Designing a nanobody against a TonB family protein

The target is an energy transducer TonB family protein from Cystobacterineae, possibly a single domain of it: MWIPTLVLCVLSATAEVPVTPPVPLEAPPPVLPAHVPPPEIPATVLLRVTIDTAGEVSHVEVRQTAGVHFDRAAMAAAVKWRFQPARRGDVPIEVRVDVPVTFVPPVHGHHLETVEASGHGP

The starting nanobody, numbered sequentially like the target, is: DVQLVESGGGVVQPGGSLRLSCVASGYTDTFIYMGWYRQAPGKEREKVAHIRRSGRTFYADSAKGRFTISRDESKNTVYLQMNSLRPEDTAAYYCRADDIFGNDDYWGQGTLVTVSS

Structure prediction before any mutation:
């Protein structure tokens, strides 16, 4: 049985073309209107963000609401975000990514006692 | 409660210039771009230009090289500088804004541009 000669110098390094994720260039945080109090417990808006080939946000879907005021603040921030676009090799590609936006309550003096109680917590 | 108000239209001779303005008010926080459309008598409305919050612009082929869109974010105002005007540019010009949800309900009432000898 004759085995064909694989003279195939054309086994070019068959490396998959790497996909690089988008990289934030500018992502100002959300700003709550002055009339909206900060939350009493952490409130998270889950946004699904479309980042186009220019690295700009072209569409946002609210996947998980935290209430109208937090949702609006998160979306108003997202319109200002800028990225290096995702790439396949050197070619920019459009991607959709999930971005949690968390609004936290004001910090109380709790941290001192918790840290000492754990000895060397995380 | 969004309003878009255009101004700056008028009558001009061929080769002349006009600057259109569009002032936005209300809930504009989610706008991703603002721009201009036009509609000549008997024709469908067509896009002319838009500008994104980043400053990145788009121009229709009929506008490239003659029109410049710009934005003053502090005034929520978008401008269309129209140079080298031709009779074919005669139209009602409408301001439009798009929000980040792809909603396209935000239109001004239009400003008339007439280019004639």
């Amino acid at each position: 049985m004759w085995i064909p000669t694989l003279v195939l110098c054309v086994l070019s390094a068959t490396a998959e073309v790497p996909v690089t994720p988008p990289v934030p260039l500018e992502a100002p945080p959300p700003v709550l209107p002055a009339h909206v109090p900060p939350p009493e417990i952490p409130a998270t808006v889950l946004l699904r963000v479309t980042i186009d080939t220019a690295g700009e946000v072209s569409h946002v879907e609210v996947r998980q609401t935290a209430g109208v005021h937090f949702d609006r603040a998160a979306m108003a921030a997202a319109v200002k975000w800028r990225f290096q676009p995702a790439r396949r090799g050197d070619v920019p590609i459009e991607v959709r990514v999930d971005v949690p936006v968390t609004f936290v309550p004001p910090v109380h003096g709790h941290h001192l006692e918790t840290v000492e109680a754990s000895g060397h917590g995380p | 409660d969004v309003q878009l108000v255009e101004s700056g239209g008028g009558v001009v001779q061929p080769g002349g210039s006009l600057r259109l303005s569009c002032v936005a008010s209300g809930y504009t926080d989610t706008f991703i771009y603002m721009g201009w459309y036009r509609q000549a008598p008997g024709k469908e409305r067509e896009k002319v230009a838009h500008i994104r919050r980043s400053g990145r612009t788009f121009y229709a082929d009929s506008a490239k090289g003659r029109f410049t869109i710009s934005r003053d974010e502090s005034k929520n105002t978008v401008y269309l500088q129209m140079n080298s005007l031709r009779p074919e540019d005669t139209a009602a010009y409408y301001c439009r804004a798009d929000d980040i949800f792809g909603n396209d309900d935000y239109w001004g009432q239009g400003t008339l541009v007439t280019v004639s000898s």

All structures and binding outcomes here are computed predictions, untested by experiment.

Is the nanobody mutant Tyr27→Lys + Arg52→Glu + Arg56→Leu predicted to improve binding, or is it a liability? The model finds it a liability and cannot place it reliably. Originally, Tyr27 in CDR1 rests on target Arg72, while both CDR2 arginines form salt bridges with target Asp52 and Glu56. The mutations probably remove attraction and add repulsion, though their effects cannot be separated.

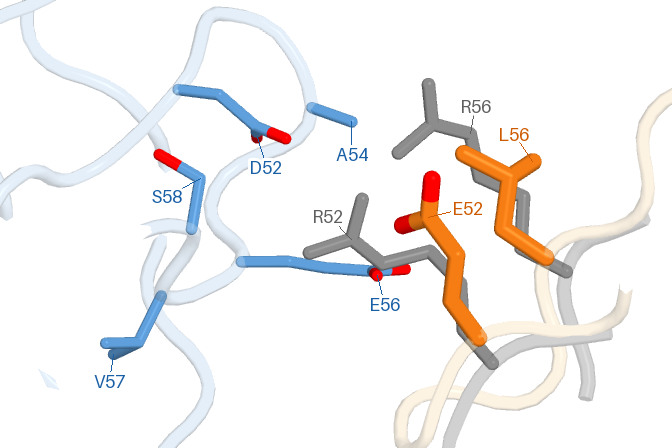
Arg52→Glu + Arg56→Leu overlaid on the earlier pose near target Asp52, Glu56 and Val57, with old side chains gray, new ones orange and target residues blue. Only one of the repeated predictions is pictured each time, with dashes for its possible hydrogen bonds; a bond that most other predictions lack is treated as absent in the text.

What impact is Ile32→Pro + Ser54→Asn + Phe101→Tyr expected to have? Predicted binding strength decreases, and no dependable pose emerges. Ile32 had touched target Val79, Ser54 had hydrogen-bonded to target Glu56, and Phe101 in CDR3 had covered target Met75. Proline may distort CDR1, but any of the mutations could be responsible.

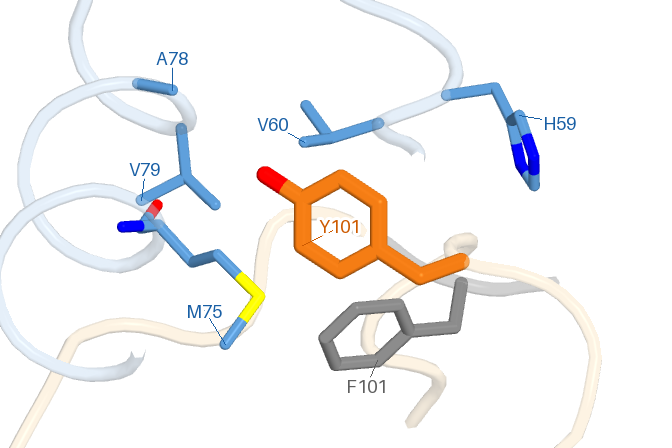
Phe101→Tyr overlaid on the earlier pose near target Met75 and Val79.

Is Tyr27→Ile + Arg53→Tyr + Gly102→Trp modelled as a stronger binder or a weaker one? Neither; it is predicted to bind about equally, so the starting design stays. Ile27 still meets target Arg72, position 53 shifts from target Val79 to Lys80, and Trp102 only grazes the target. Phe101 gains contact with target Asp71, but Arg56 loses its salt bridge to target Glu56, so gains and losses may cancel.

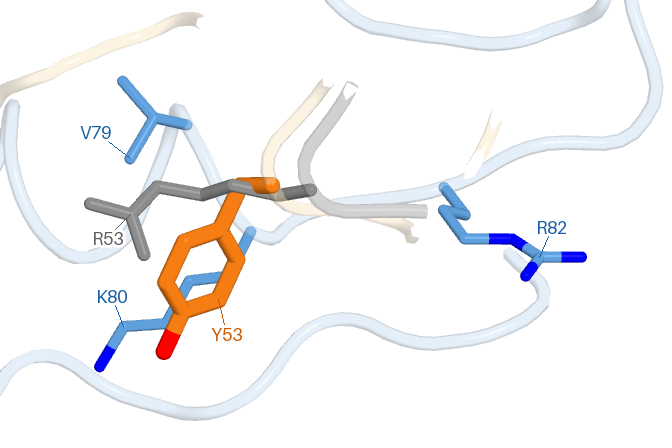
Arg53→Tyr beside target Val79, Lys80 and Arg82.

What is the expected affinity change for Arg56→Glu + Ile100→Tyr + Gly102→Leu? A decrease, with the docking left uncertain. Position 56 turns acidic where it had paired with target acids. Ile100 had nestled among target Val57, His59, Val60 and Val79, where tyrosine may be too large. Leucine could also restrict the loop at Gly102.

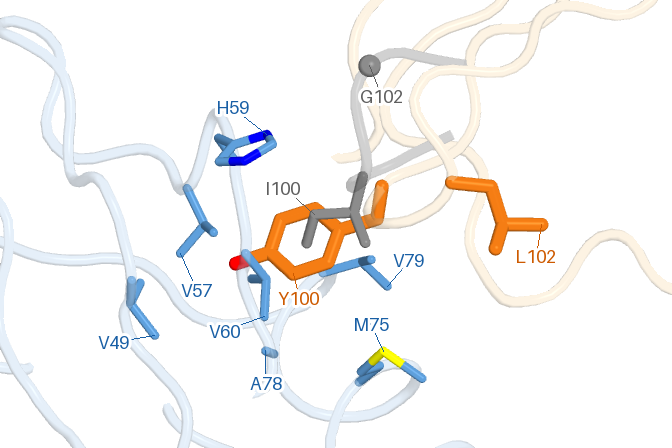
Ile100→Tyr + Gly102→Leu overlaid on the earlier pose near target Val57, His59, Val60 and Val79.

Does Phe101→Tyr alone help predicted binding, or hurt it? Neither; it is neutral and is not kept. Both rings lie against target Met75, and the hydroxyl brings no apparent benefit. The earlier loss therefore probably involved Pro32 or Asn54.

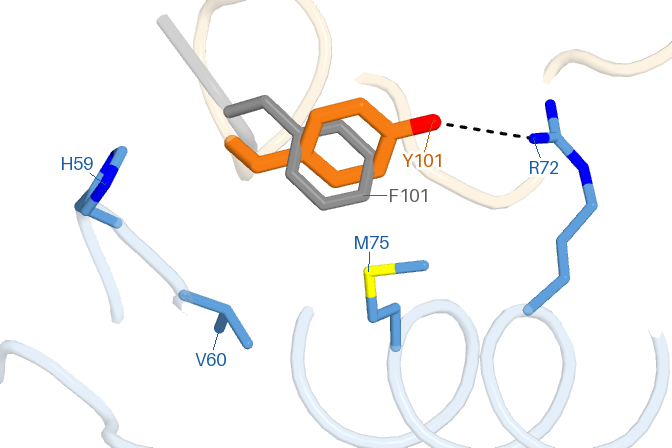
Phe101→Tyr beside target Arg72 and Met75.

How does Arg53→His + Ile100→Val + Phe101→Tyr affect modelled binding strength? It increases, making this the best design so far. His53 touches target Lys80 as well as Val79. Val100 gives up target Val57 but keeps a backbone hydrogen bond to target His59 and adds one to Val60, perhaps because a smaller side chain lets the backbones approach. Tyr101 stays on target Met75 and was neutral alone, suggesting that the gain involves the other mutations.

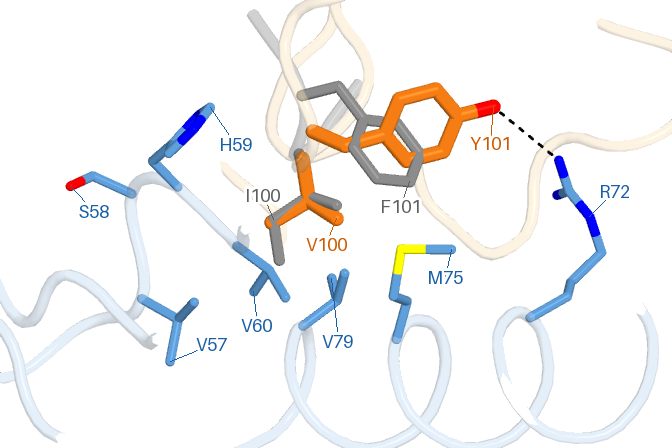
Ile100→Val + Phe101→Tyr near target His59, Val60, Met75 and Val79.

Is Val100→Arg predicted to bind more strongly than the best design so far, or more weakly? Far more weakly in the model, with no credible pose. Valine had fitted against target His59, Val60 and Val79, and a long, charged side chain probably suits that largely nonpolar spot poorly.

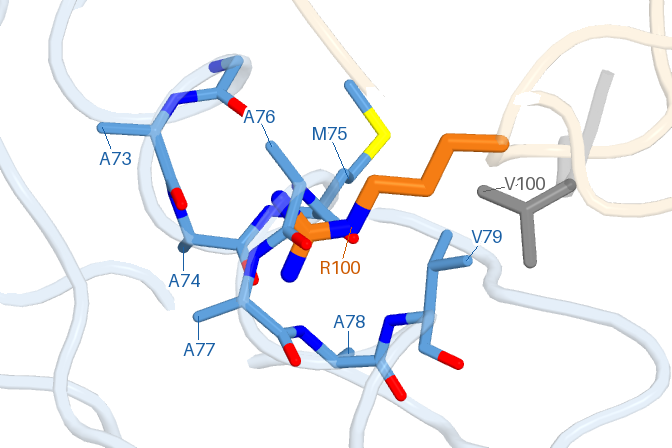
Val100→Arg overlaid on the earlier pose near target Arg72, Met75 and Val79.

What affinity change is expected from Phe31→Leu? An increase, and the mutation is carried forward. Both side chains merely brush target Val79, so contacts do not explain the gain.

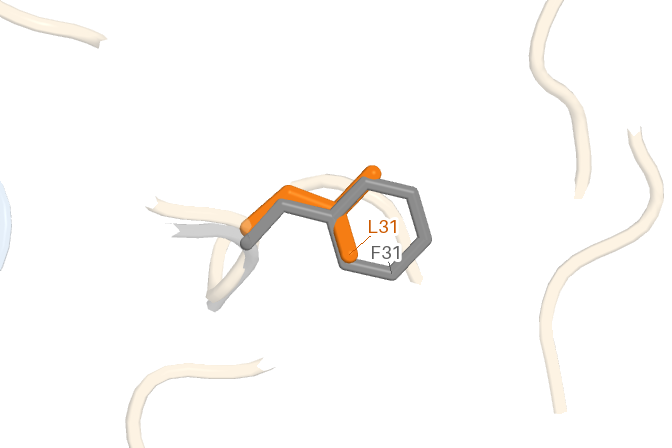
Phe31→Leu, with no target residue close enough to draw.

Is Ile32→Leu predicted to be an improvement or a liability? It is modelled as a liability. Ile32 touches target Ser58 and Val79, whereas leucine keeps only Ser58. Asp29 gains a salt bridge to target Arg72, but Arg52 loses its bridge to target Asp52. In this setting, the different branching may shift the fit unfavorably.

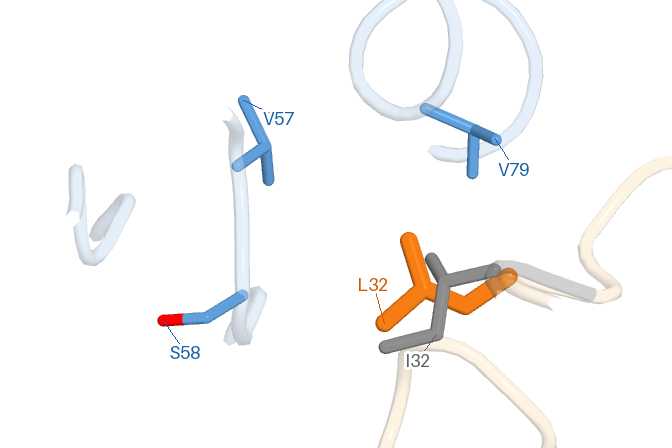
Ile32→Leu beside target Val57, Ser58 and Val79.

What does Leu31→Trp do to computed binding strength? It falls sharply, and the pose becomes unreliable. Leu31 hardly reaches the target, so lost contacts explain little. Since leucine also outperforms phenylalanine, large rings here may disturb the shape of CDR1.

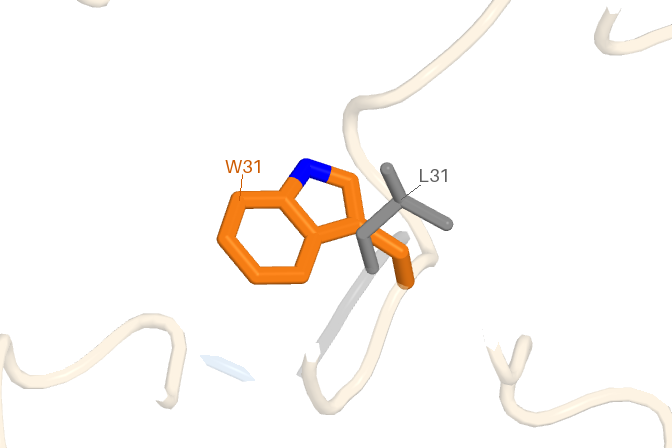
Leu31→Trp, with no target residue near enough to show.

Does the model make His53→Trp a stronger binder or a weaker one? A weaker one. Tryptophan still touches target Val79 and Lys80, and target Arg72 even gains a hydrogen bond from the Tyr27 backbone and a salt bridge from Asp29. These contacts do not account for the decline.

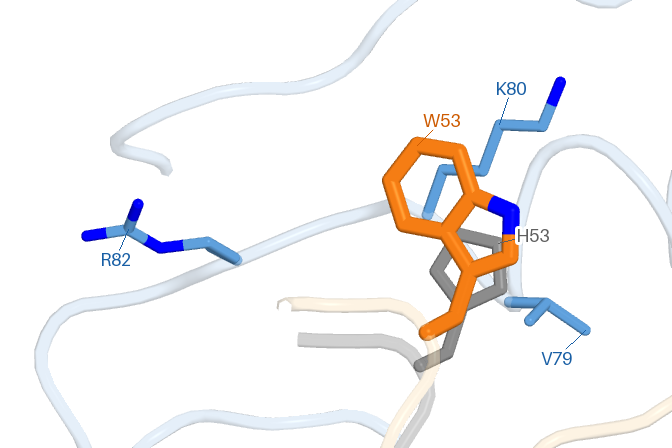
His53→Trp beside target Val79, Lys80 and Arg82.

What is the expected affinity change for Val100→Phe? A large decrease, without a trustworthy pose. Phenylalanine is nonpolar like valine, so hydrophobicity alone is not enough. As with arginine, its size probably prevents a close fit against target His59, Val60 and Val79.

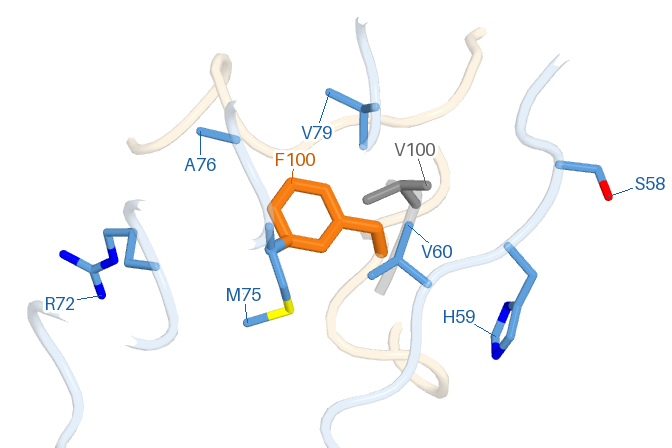
Val100→Phe among target His59, Val60, Met75 and Val79.

Does Ile32→Leu + Ser54→Gly + Asp104→Arg improve predicted binding, or impair it? It improves it in the model, and all three mutations are kept. Leu32 now reaches target Val57, Ser58 and Val79. Gly54 gives up the hydrogen bond to target Glu56, and position 104 has no lasting contact before or after. Val100 loses its backbone bonds and its contact with target His59 but gains Met75, while Asp29 and Tyr101 engage target Arg72. Leu32 alone was unfavorable, so its companions probably permit a different fit or outweigh its cost.

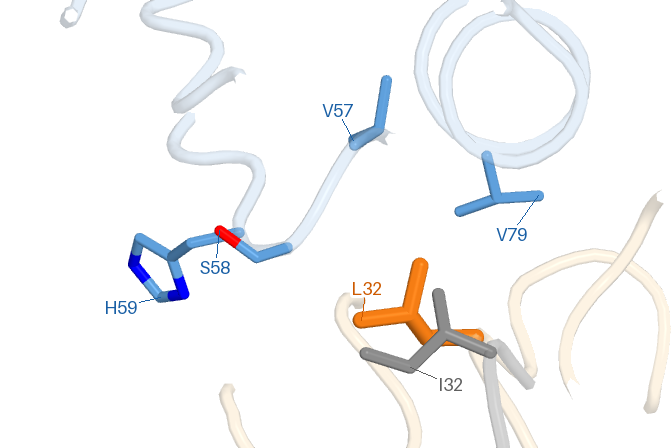
Ile32→Leu beside target Val57, Ser58, His59 and Val79.

What is the predicted impact of Asp98→Arg in CDR3? Modelled binding strength increases, and this becomes the best design so far. Aspartate had no stable contact and arginine only skims target His59, but Thr30 gains a hydrogen bond to target Arg72. The benefit may be indirect, through loop shape or overall charge.

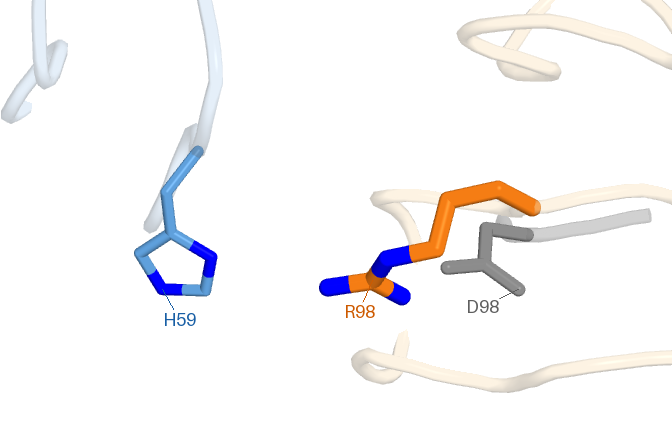
Asp98→Arg beside target His59.

Is Thr30→Leu + Leu31→Thr + Leu32→Phe expected to bind more strongly or more weakly? Much more weakly, by a prediction that finds no convincing pose. Thr30 had hydrogen-bonded to target Arg72 and lain against Met75 and Ala76, and leucine lacks its hydroxyl. Phe32 may crowd target Val57, Ser58 and Val79, while Thr31 could alter the loop. No single cause is isolated.

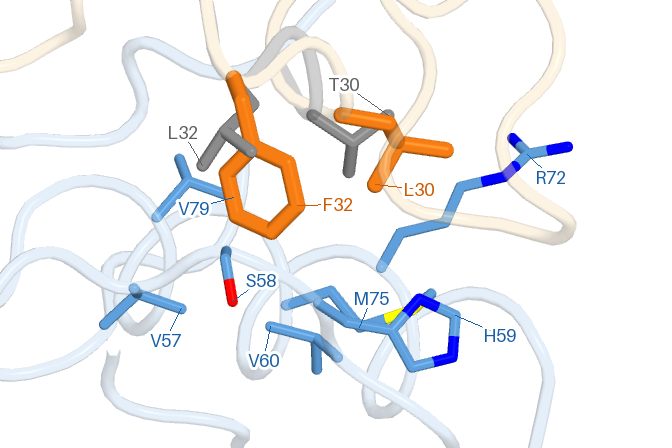
Leu32→Phe + Thr30→Leu near target Val57, Ser58, Arg72, Met75 and Val79.

What affinity change is expected for His53→Leu? A large decrease, with no reliable placement. Histidine had rested on target Val79 and Lys80. Since tryptophan also does worse, this partly polar site may prefer a compact, polar ring.

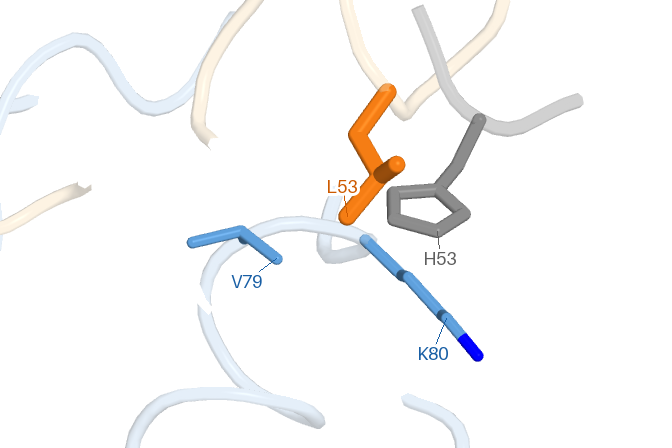
His53→Leu beside target Val79 and Lys80.

Is Tyr27→Phe + Arg52→Asn + Arg56→Lys a predicted improvement or a liability? It is modelled as a severe liability, with no well-defined pose. Tyr27 had only grazed target Arg72, but Arg52 had bonded to target Glu56 and the Val57 backbone, and Arg56 to target Glu26 and Glu56. Asparagine is short and uncharged, and lysine lacks arginine's broad hydrogen-bonding group, so these CDR2 mutations are the likelier causes.

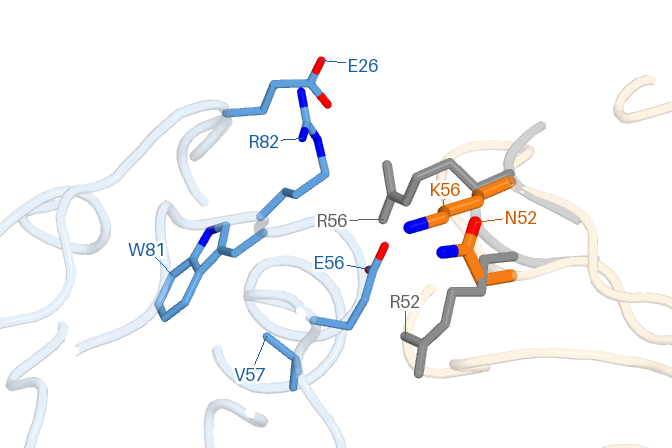
Arg56→Lys + Arg52→Asn overlaid on the earlier pose near target Glu26, Glu56, Val57 and Arg82.

The best design overall carries Phe31→Leu + Ile32→Leu + Arg53→His + Ser54→Gly + Asp98→Arg + Ile100→Val + Phe101→Tyr + Asp104→Arg. It has a confidently modelled interface and is predicted to bind far better than the start: DVQLVESGGGVVQPGGSLRLSCVASGYTDTLLYMGWYRQAPGKEREKVAHIRHGGRTFYADSAKGRFTISRDESKNTVYLQMNSLRPEDTAAYYCRARDVYGNRDYWGQGTLVTVSS

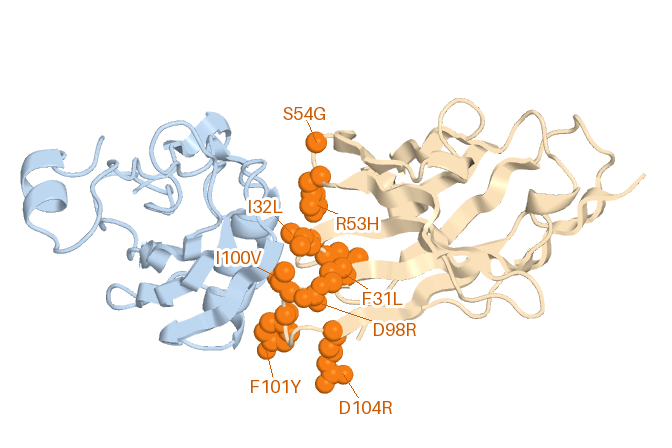
The final complex, with the target pale blue, the nanobody pale orange and side chains that differ from the start as orange spheres.

The predictions favor a binder that covers the target's nonpolar patch at Val57, Val60, Met75 and Val79 while pairing with the charges around it. That means compact valine at nanobody position 100, an aromatic ring at 101, histidine at 53 and an aliphatic side chain at 32, where leucine succeeds only alongside other mutations. Arg52 and Arg56 meet the acidic region around target Glu56, and Asp29 and Thr30 meet target Arg72. Leu31 and Arg98 also help despite minimal contact.

The predictions disfavor long or bulky side chains at 100, large rings at 31, and leucine or tryptophan at 53. Every mutant that replaces Arg52 or Arg56 also fares worse, although neither is changed alone.